The target is a head completion/stabilization protein from Vibrionaceae.

Target sequence: MAEYVGNKNDIYDSELPASGKYPALKVSEFQSLFHFQSNETEAGILHHAKVSRVKVHSELKDTLEPFANLAELSQARFDDEESGETLYKQAVFALTAAQLISTQMSGDATKDAAERQEALTDKKEECEVQYRQAVDMLIHGEETYCFERV

Starting minibinder: SSMREIVRRFRESIGVPDSEEPTTMRIERFLPGKILTLYVTLYKSGDVEAKPENPSREEAKEMILVFVYMLGELLSLEEKRQLADRIRAKL

Predicted starting complex, target first:
């Protein structure tokens, strides 16, 4: 009987443990929300999630300081205990996805790769907008951009 | 798609008809203790202008990205990137 070896399509059980006022981050949840058809490894996902989490925590430090935890911030900003965690996970996971895409982009050099590079760039930028919007919602409790015709 | 068509579609996304009158949008990002302000002008020709008031170049690049992606509902992801790149080139 052939031995089955996990690959990029496997769902990983690993997580980043809870840290300070923030919940744990499950790789399986990242994989379900930011589905990649590429060869991302468990270690690669964990590495970029760790780096992304440091950045997001740095951005949220002052905002979260007066609250005991993310649920308390969530109640104050969104009148529920769950939205803050949802936005926090979106920020970390979207930034993680953007970083993983950047790693793929640096590995291609052919003409077919040029078309793939454009698609990857489009996807990366979408992830960056998702990340920015999620962090801004947590900080301000509302949209931080105003667009007006003048 | 040509830049003329991309701009036409973007203007349609924000409720502006395909007219000769250029469209100027004020983009504001509200941050603790400051408001970053940038103006983008879109022409029927597909030409664009970008006039930052106080954001750094990197801050302006991010504001342009959010502007195009949030308001460009009729644009494909590729068209959004093309428009954002065109506007950023005018910084």
């Amino acid at each position: 009987m052939a031995e089955y070896v996990g690959n990029k399509n496997d769902i990983y059980d690993s997580e980043l443990p809870a840290s300070g006022k923030y919940p744990a981050l499950k790789v399986s949840e990242f994989q379900s929300l930011f589905h990649f058809q590429s060869n991302e490894t468990e270690a690669g996902i964990l590495h970029h999630a760790k780096v992304s989490r440091v950045k997001v925590h740095s951005e949220l430090k002052d905002t979260l300081e007066p609250f005991a935890n993310l649920a308390e911030l969530s109640q104050a900003r969104f009148d529920d205990e769950e939205s803050g965690e949802t936005l926090y996970k979106q920020a970390v996971f979207a930034l993680t996805a953007a970083q993983l895409i950047s790693t793929q982009m640096s590995g291609d050099a052919t003409k077919d790769a040029a078309e793939r590079q454009e698609a990857l760039t489009d996807k990366k930028e979408e992830c960056e907008v998702q990340y920015r919007q999620a962090v801004d919602m947590l900080i301000h409790g509302e949209e931080t951009y105003c667009f007006e015709r003048v | 798609s040509s830049m003329r068509e991309i701009v036409r579609r973007f203007r349609e996304s924000i409720g502006v008809p395909d007219s000769e009158e250029p469209t100027t949008m004020r983009i504001e990002r509200f941050l603790p203790g400051k408001i970053l302000t940038l103006y983008v002008t879109l022409y029927k020709s597909g030409d664009v202008e970008a006039k930052p008031e106080n954001p750094s170049r990197e801050e302006a690049k991010e504001m342009i990205l959010v502007f195009v992606y949030m308001l460009g509902e009729l644009l494909s992801l590729e068209e959004k990137r093309q428009l954002a790149d065109r506007i950023r080139a005018k910084l």

All structures and binding effects described here are computed predictions, not measurements.

## Variant 1: T24V

Thr24, on the binder's first strand, lies against the target's Val150 and forms a backbone hydrogen bond with it. With T24V, predicted binding is unchanged, so the starting design remains the parent sequence. Valine keeps both interactions, probably because it has nearly the same shape as threonine.

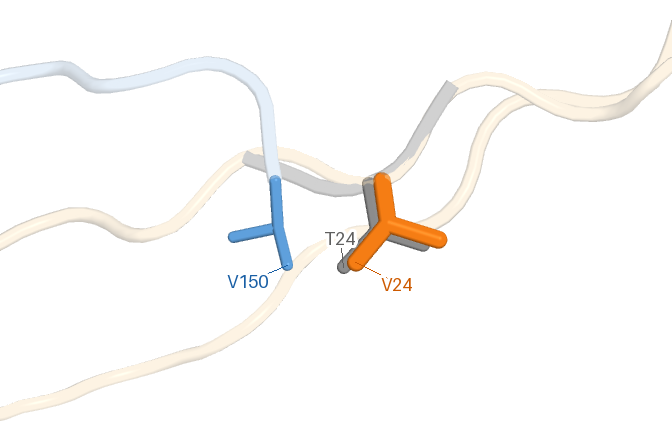
T24V beside the target's Val150, with the old side chain in gray, the new one in orange and target residues in blue. Throughout, dashed lines are the polar contacts of just the one model drawn; the text goes by what most predictions agree on, which may be fewer bonds.

## Variant 2: E62L/M63H

In the binder's second helix, Glu62 forms a salt bridge with the target's Arg132, and Met63 touches its Tyr145. Mutating both leaves predicted binding about the same. Leu62 gives up the bridge and only grazes Tyr145, while His63 still meets that ring. The bridge may be dispensable, though paired mutations can mask each other.

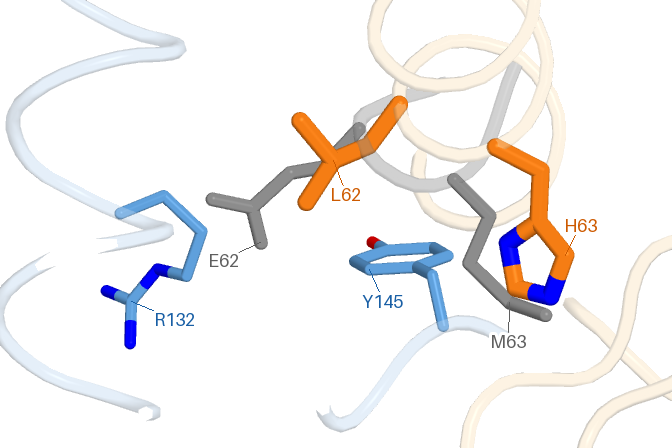
E62L/M63H with the target's Arg132 and Tyr145.

## Variant 3: L71A

Leu71, further along that helix, rests against the target's Phe147. Predicted binding holds steady when it is trimmed to alanine. Ala71 still reaches the ring, suggesting that leucine's extra bulk adds little.

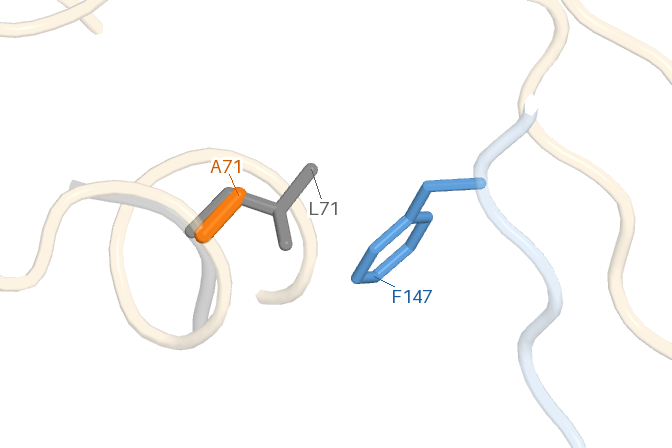
L71A next to the target's Phe147.

## Variant 4: M25R/L31M

On the binder's first strand, Met25 contacts the target's Phe147, Glu148 and Arg149, while Leu31 just brushes its His140. Predicted binding is weaker for this pair, and the binder can no longer be placed reliably. A positive charge between a hydrophobic ring and another arginine is a plausible cause, but L31M cannot be ruled out.

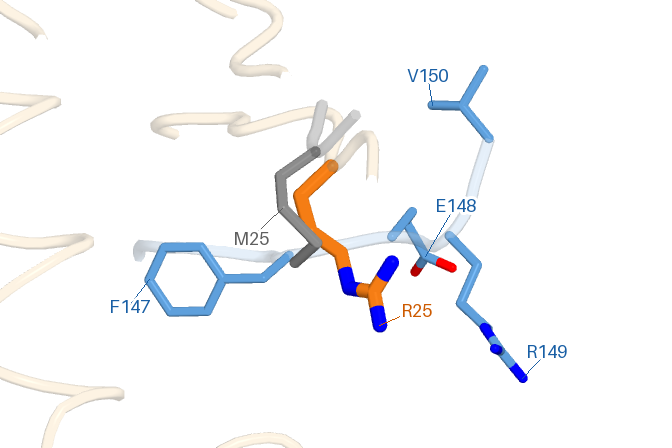
M25R with the target's Phe147, Glu148, Arg149 and Val150.

## Variant 5: L71H

Here the binder's Leu71, which touches the target's Phe147, becomes histidine. The mutation reduces predicted binding and leaves no dependable model of the complex. Since alanine is tolerated, the likely problem is fitting a rigid, polar ring into this spot.

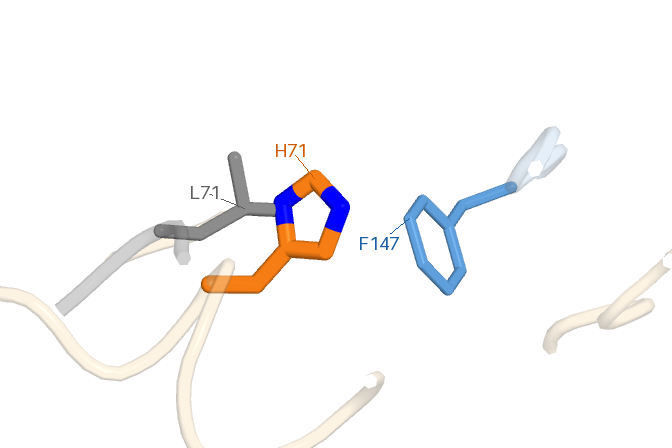
L71H beside the target's Phe147.

## Variant 6: R26P

The binder's Arg26 makes both a backbone hydrogen bond and a salt bridge with the target's Glu148, and also touches Val150. Proline in its place makes no real difference to predicted binding. With no backbone NH and no charge, Pro26 loses both bonds and simply lies against Glu148 and Arg149. The rest of the paired strand may be enough to hold it in place.

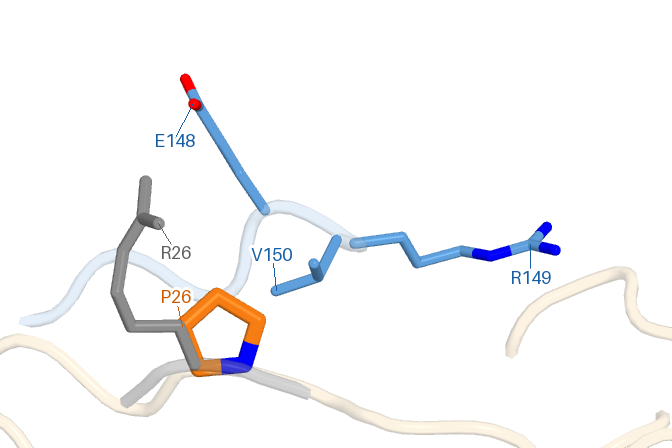
R26P with the target's Glu148, Arg149 and Val150.

## Variant 7: V16A

Val16 sits in a binder loop, touching the target's Arg149. For V16A, predicted binding is essentially that of the parent sequence. Alanine keeps the contact, and the backbone of neighboring Gly15 gains a hydrogen bond to Arg149, while the binder's Phe30 loses one to the target's His140. These shifts may balance out.

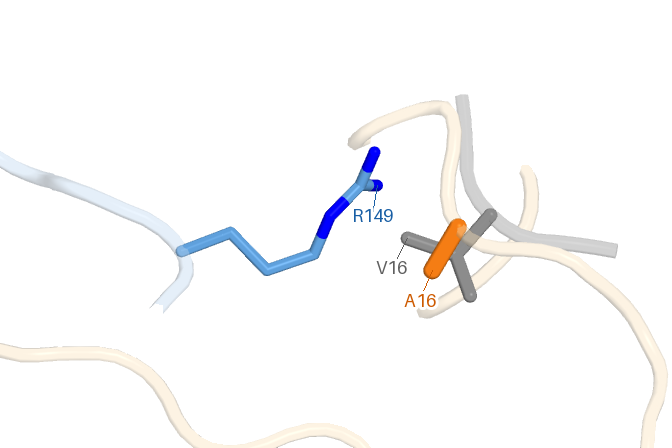
V16A near the target's Arg149.

## Variant 8: R29Q/L71Q

The binder's Arg29 forms a salt bridge with the target's Asp136 and touches Tyr145 and the like-charged Arg132; binder Leu71 contacts Phe147. With glutamine at both positions, predicted binding is unchanged. Gln29 hydrogen-bonds to Tyr145, and relief from repulsion may offset the lost bridge. Gln71 still meets Phe147, hinting that histidine's shape matters more than its polarity.

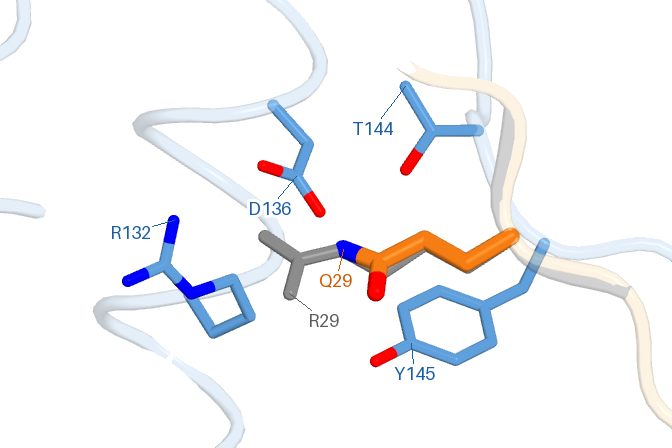
R29Q with the target's Arg132, Asp136, Thr144 and Tyr145.

## Variant 9: Y39F

Tyr39, on the binder's second strand, leans against the target's Val150. Removing its hydroxyl has no appreciable effect on predicted binding. Phe39 makes the same contact, so the ring appears sufficient.

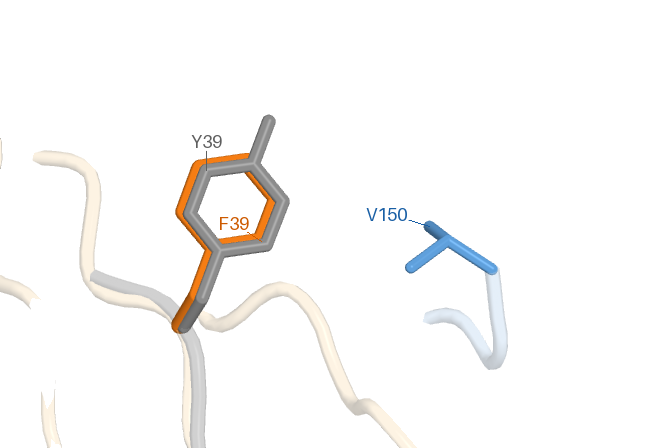
Y39F beside the target's Val150.

## Variant 10: E28F

The binder's Glu28 pairs with the target's Cys146 through a backbone hydrogen bond. Predicted binding stays level with E28F. Phenylalanine keeps the bond and adds contacts with Cys146 and Glu148, while the binder's Thr23 loses touch with Arg149 and Phe30 loses its bond to His140. The backbone seems to be what counts at position 28.

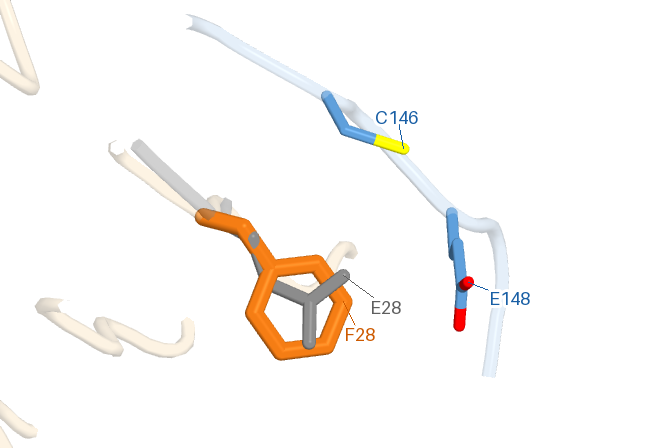
E28F with the target's Cys146 and Glu148.

## Variant 11: F67I

Phe67, in the binder's second helix, sits against the target's Phe147. Predicted binding is stronger with isoleucine, and this variant becomes the parent sequence.

Ile67 itself only skims Tyr145 and Phe147, but its neighbors rearrange. The binder's Ile14 now reaches Phe147, Met70 reaches Tyr145 and Phe30 reaches Cys146, while Met25 and Ile27 give up some contacts. Removing a bulky ring probably lets the surrounding side chains settle more comfortably against the target's strand.

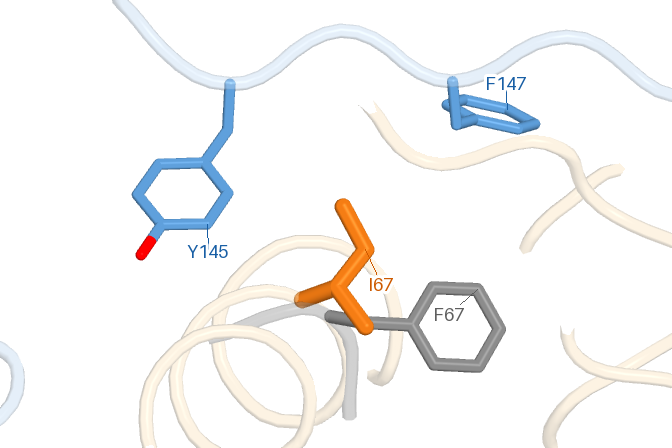
F67I with the target's Tyr145 and Phe147.

## Variant 12: E78R

In the binder's third helix, Glu78 lies close to another negative charge, the target's Glu118. Reversing the charge with E78R improves predicted binding, and the mutation joins F67I in the parent sequence.

Arg78 forms salt bridges with the target's Glu115 and Asp122 and lies along Glu118. The binder's Arg81 also gains contact with Glu125. This face of the target helix is strongly acidic, so the gain likely comes from turning repulsion into attraction.

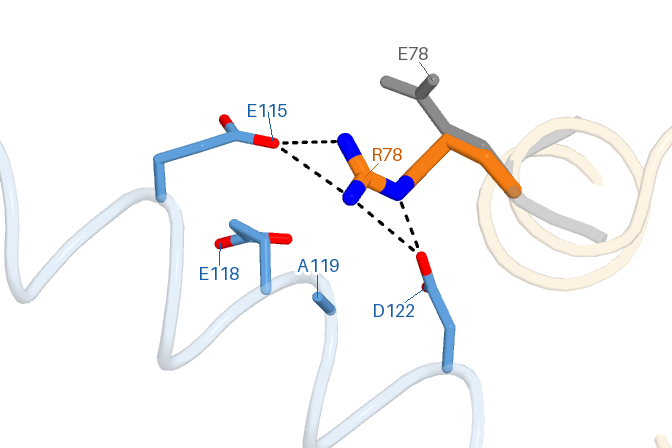
E78R with the target's Glu115, Glu118, Ala119 and Asp122.

## Variant 13: I67T

The binder's Ile67, now in light contact with the target's Tyr145, Cys146 and Phe147, becomes threonine. Predicted binding is unchanged, and isoleucine stays. Thr67 touches Phe147, and its tolerance suggests that compactness matters more here than hydrophobicity.

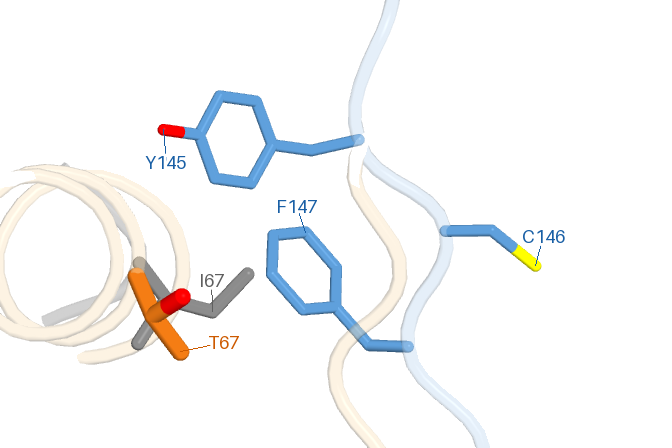
I67T with the target's Tyr145, Cys146 and Phe147.

## Variant 14: E28L/V66Q

The binder's Glu28 shares a backbone hydrogen bond with the target's Cys146, while Val66, in the second helix, touches the target's Arg132, Gln133 and Tyr145. Together, E28L/V66Q give stronger predicted binding, and both enter the parent sequence.

Leu28 preserves the backbone bond, and Gln66 hydrogen-bonds to Gln133 while staying against Tyr145. The binder's Tyr69 gains a hydrogen bond to Glu125, and Glu62 loses its salt bridge to Arg132. Glutamine plausibly suits this partly polar site better than valine, but neither mutation is tested alone, so the credit belongs to the pair.

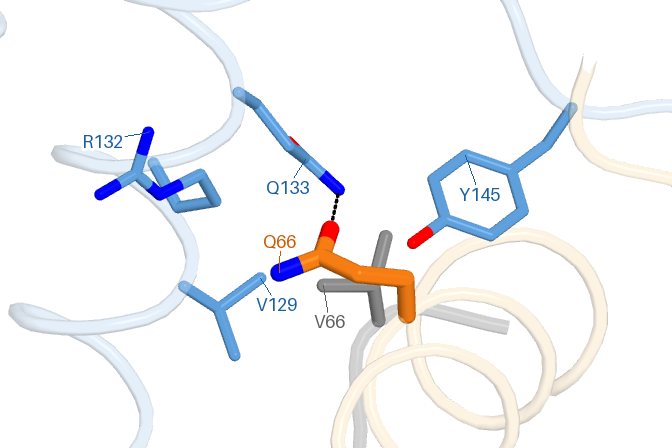
V66Q with the target's Val129, Arg132, Gln133 and Tyr145.

## Variant 15: L65F

Leu65, in the binder's second helix, fits against Glu125 and Val129 on the target's helix. With phenylalanine, predicted binding is much weaker, and no trustworthy bound arrangement emerges. The larger, stiffer side chain may not fit where the helices meet.

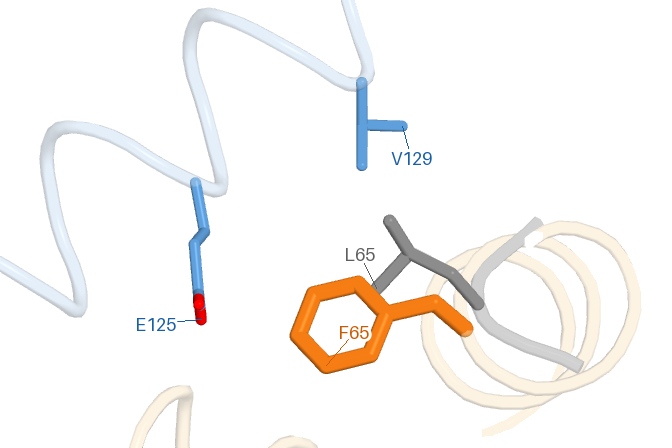
L65F with the target's Glu125 and Val129.

## Variant 16: R26V

The binder's Arg26 still has its backbone bond and salt bridge to the target's Glu148, along with its Val150 contact. Swapping in valine leaves predicted binding where it was, so arginine stays. Val26, well suited to a strand, keeps the backbone bond and touches both residues. As with proline, the salt bridge appears expendable.

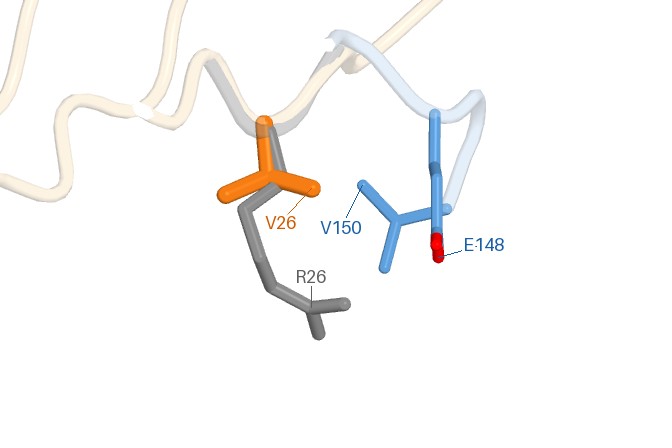
R26V with the target's Glu148 and Val150.

## Variant 17: R26F

The same binder arginine, lying across the target's Glu148 and Val150, now becomes phenylalanine. Predicted binding is sharply reduced. Phe26 retains the backbone bond but neither side-chain contact, and the binder's Tyr39 also parts from Val150. Proline and valine manage without the charge, so the likelier cause is a bulky ring disturbing the fit around Val150.

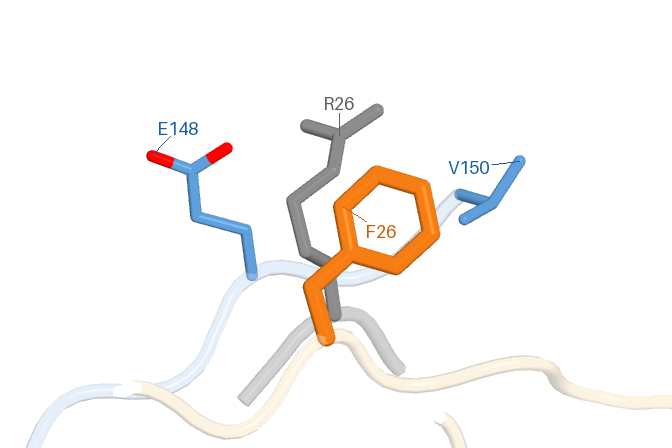
R26F beside the target's Glu148 and Val150.

## Variant 18: I67F

I67F returns the starting residue to the binder's position 67, where isoleucine lightly touches the target's Tyr145 and Phe147. Predicted binding is far weaker than for the parent sequence. Phe67 meets Phe147 again, and the binder's Met25 and Ile27 recover their earlier contacts, but Ile14 loses Phe147 and Met70 loses Glu143. This supports the idea that a ring here hinders its neighbors' packing, even with the later mutations present.

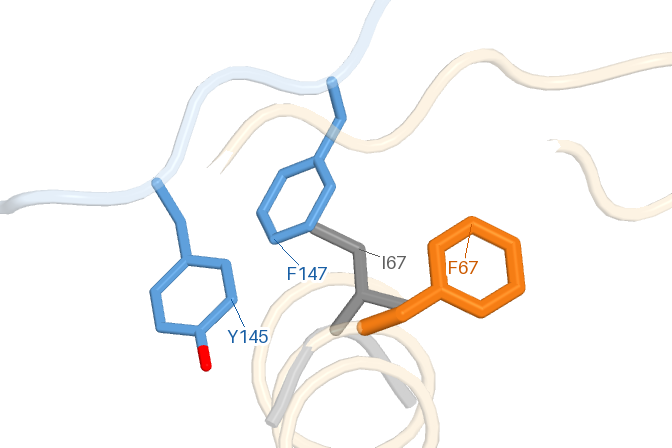
I67F with the target's Tyr145 and Phe147.

## The resulting design

The best design carries E28L/V66Q/F67I/E78R. Its predicted binding is much stronger than the starting design's, and its interface is modelled with confidence.

Final sequence: SSMREIVRRFRESIGVPDSEEPTTMRILRFLPGKILTLYVTLYKSGDVEAKPENPSREEAKEMILQIVYMLGELLSLREKRQLADRIRAKL

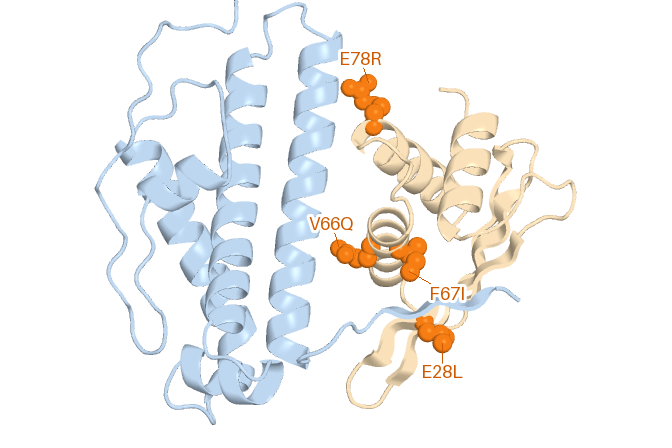
The whole final complex, with the target in pale blue, the binder in pale orange and the side chains that differ from the start as orange spheres.

## What this target wants

The predictions favor a binder strand that pairs with the end of the target chain, with binder positions 24, 26, 28 and 30 making backbone hydrogen bonds to Val150, Glu148, Cys146 and Thr144. Several side chains along this strand can vary, although phenylalanine at 26 is best avoided, as is probably arginine at 25.

Around the target's Tyr145 and Phe147, the models favor mostly hydrophobic packing without crowding, supplied by the binder's Ile14, Met25, Met63, Met70 and Leu71. Position 67 does best with a compact, branched residue such as isoleucine or threonine. Phenylalanine at 67 or 65 and histidine at 71 all reduce predicted binding, so rings are risky at these positions.

Along the target's helix, the favored design sets Leu65 and Tyr69 against Val129 and offers Gln66 as a hydrogen-bond partner for Gln133, a choice tested only alongside Leu28. The target's acidic stretch of Glu115, Glu118, Asp122 and Glu125 is predicted to prefer positive charge, provided by the binder's Arg78, Arg81 and Arg88, and an acidic residue at 78 is one to avoid.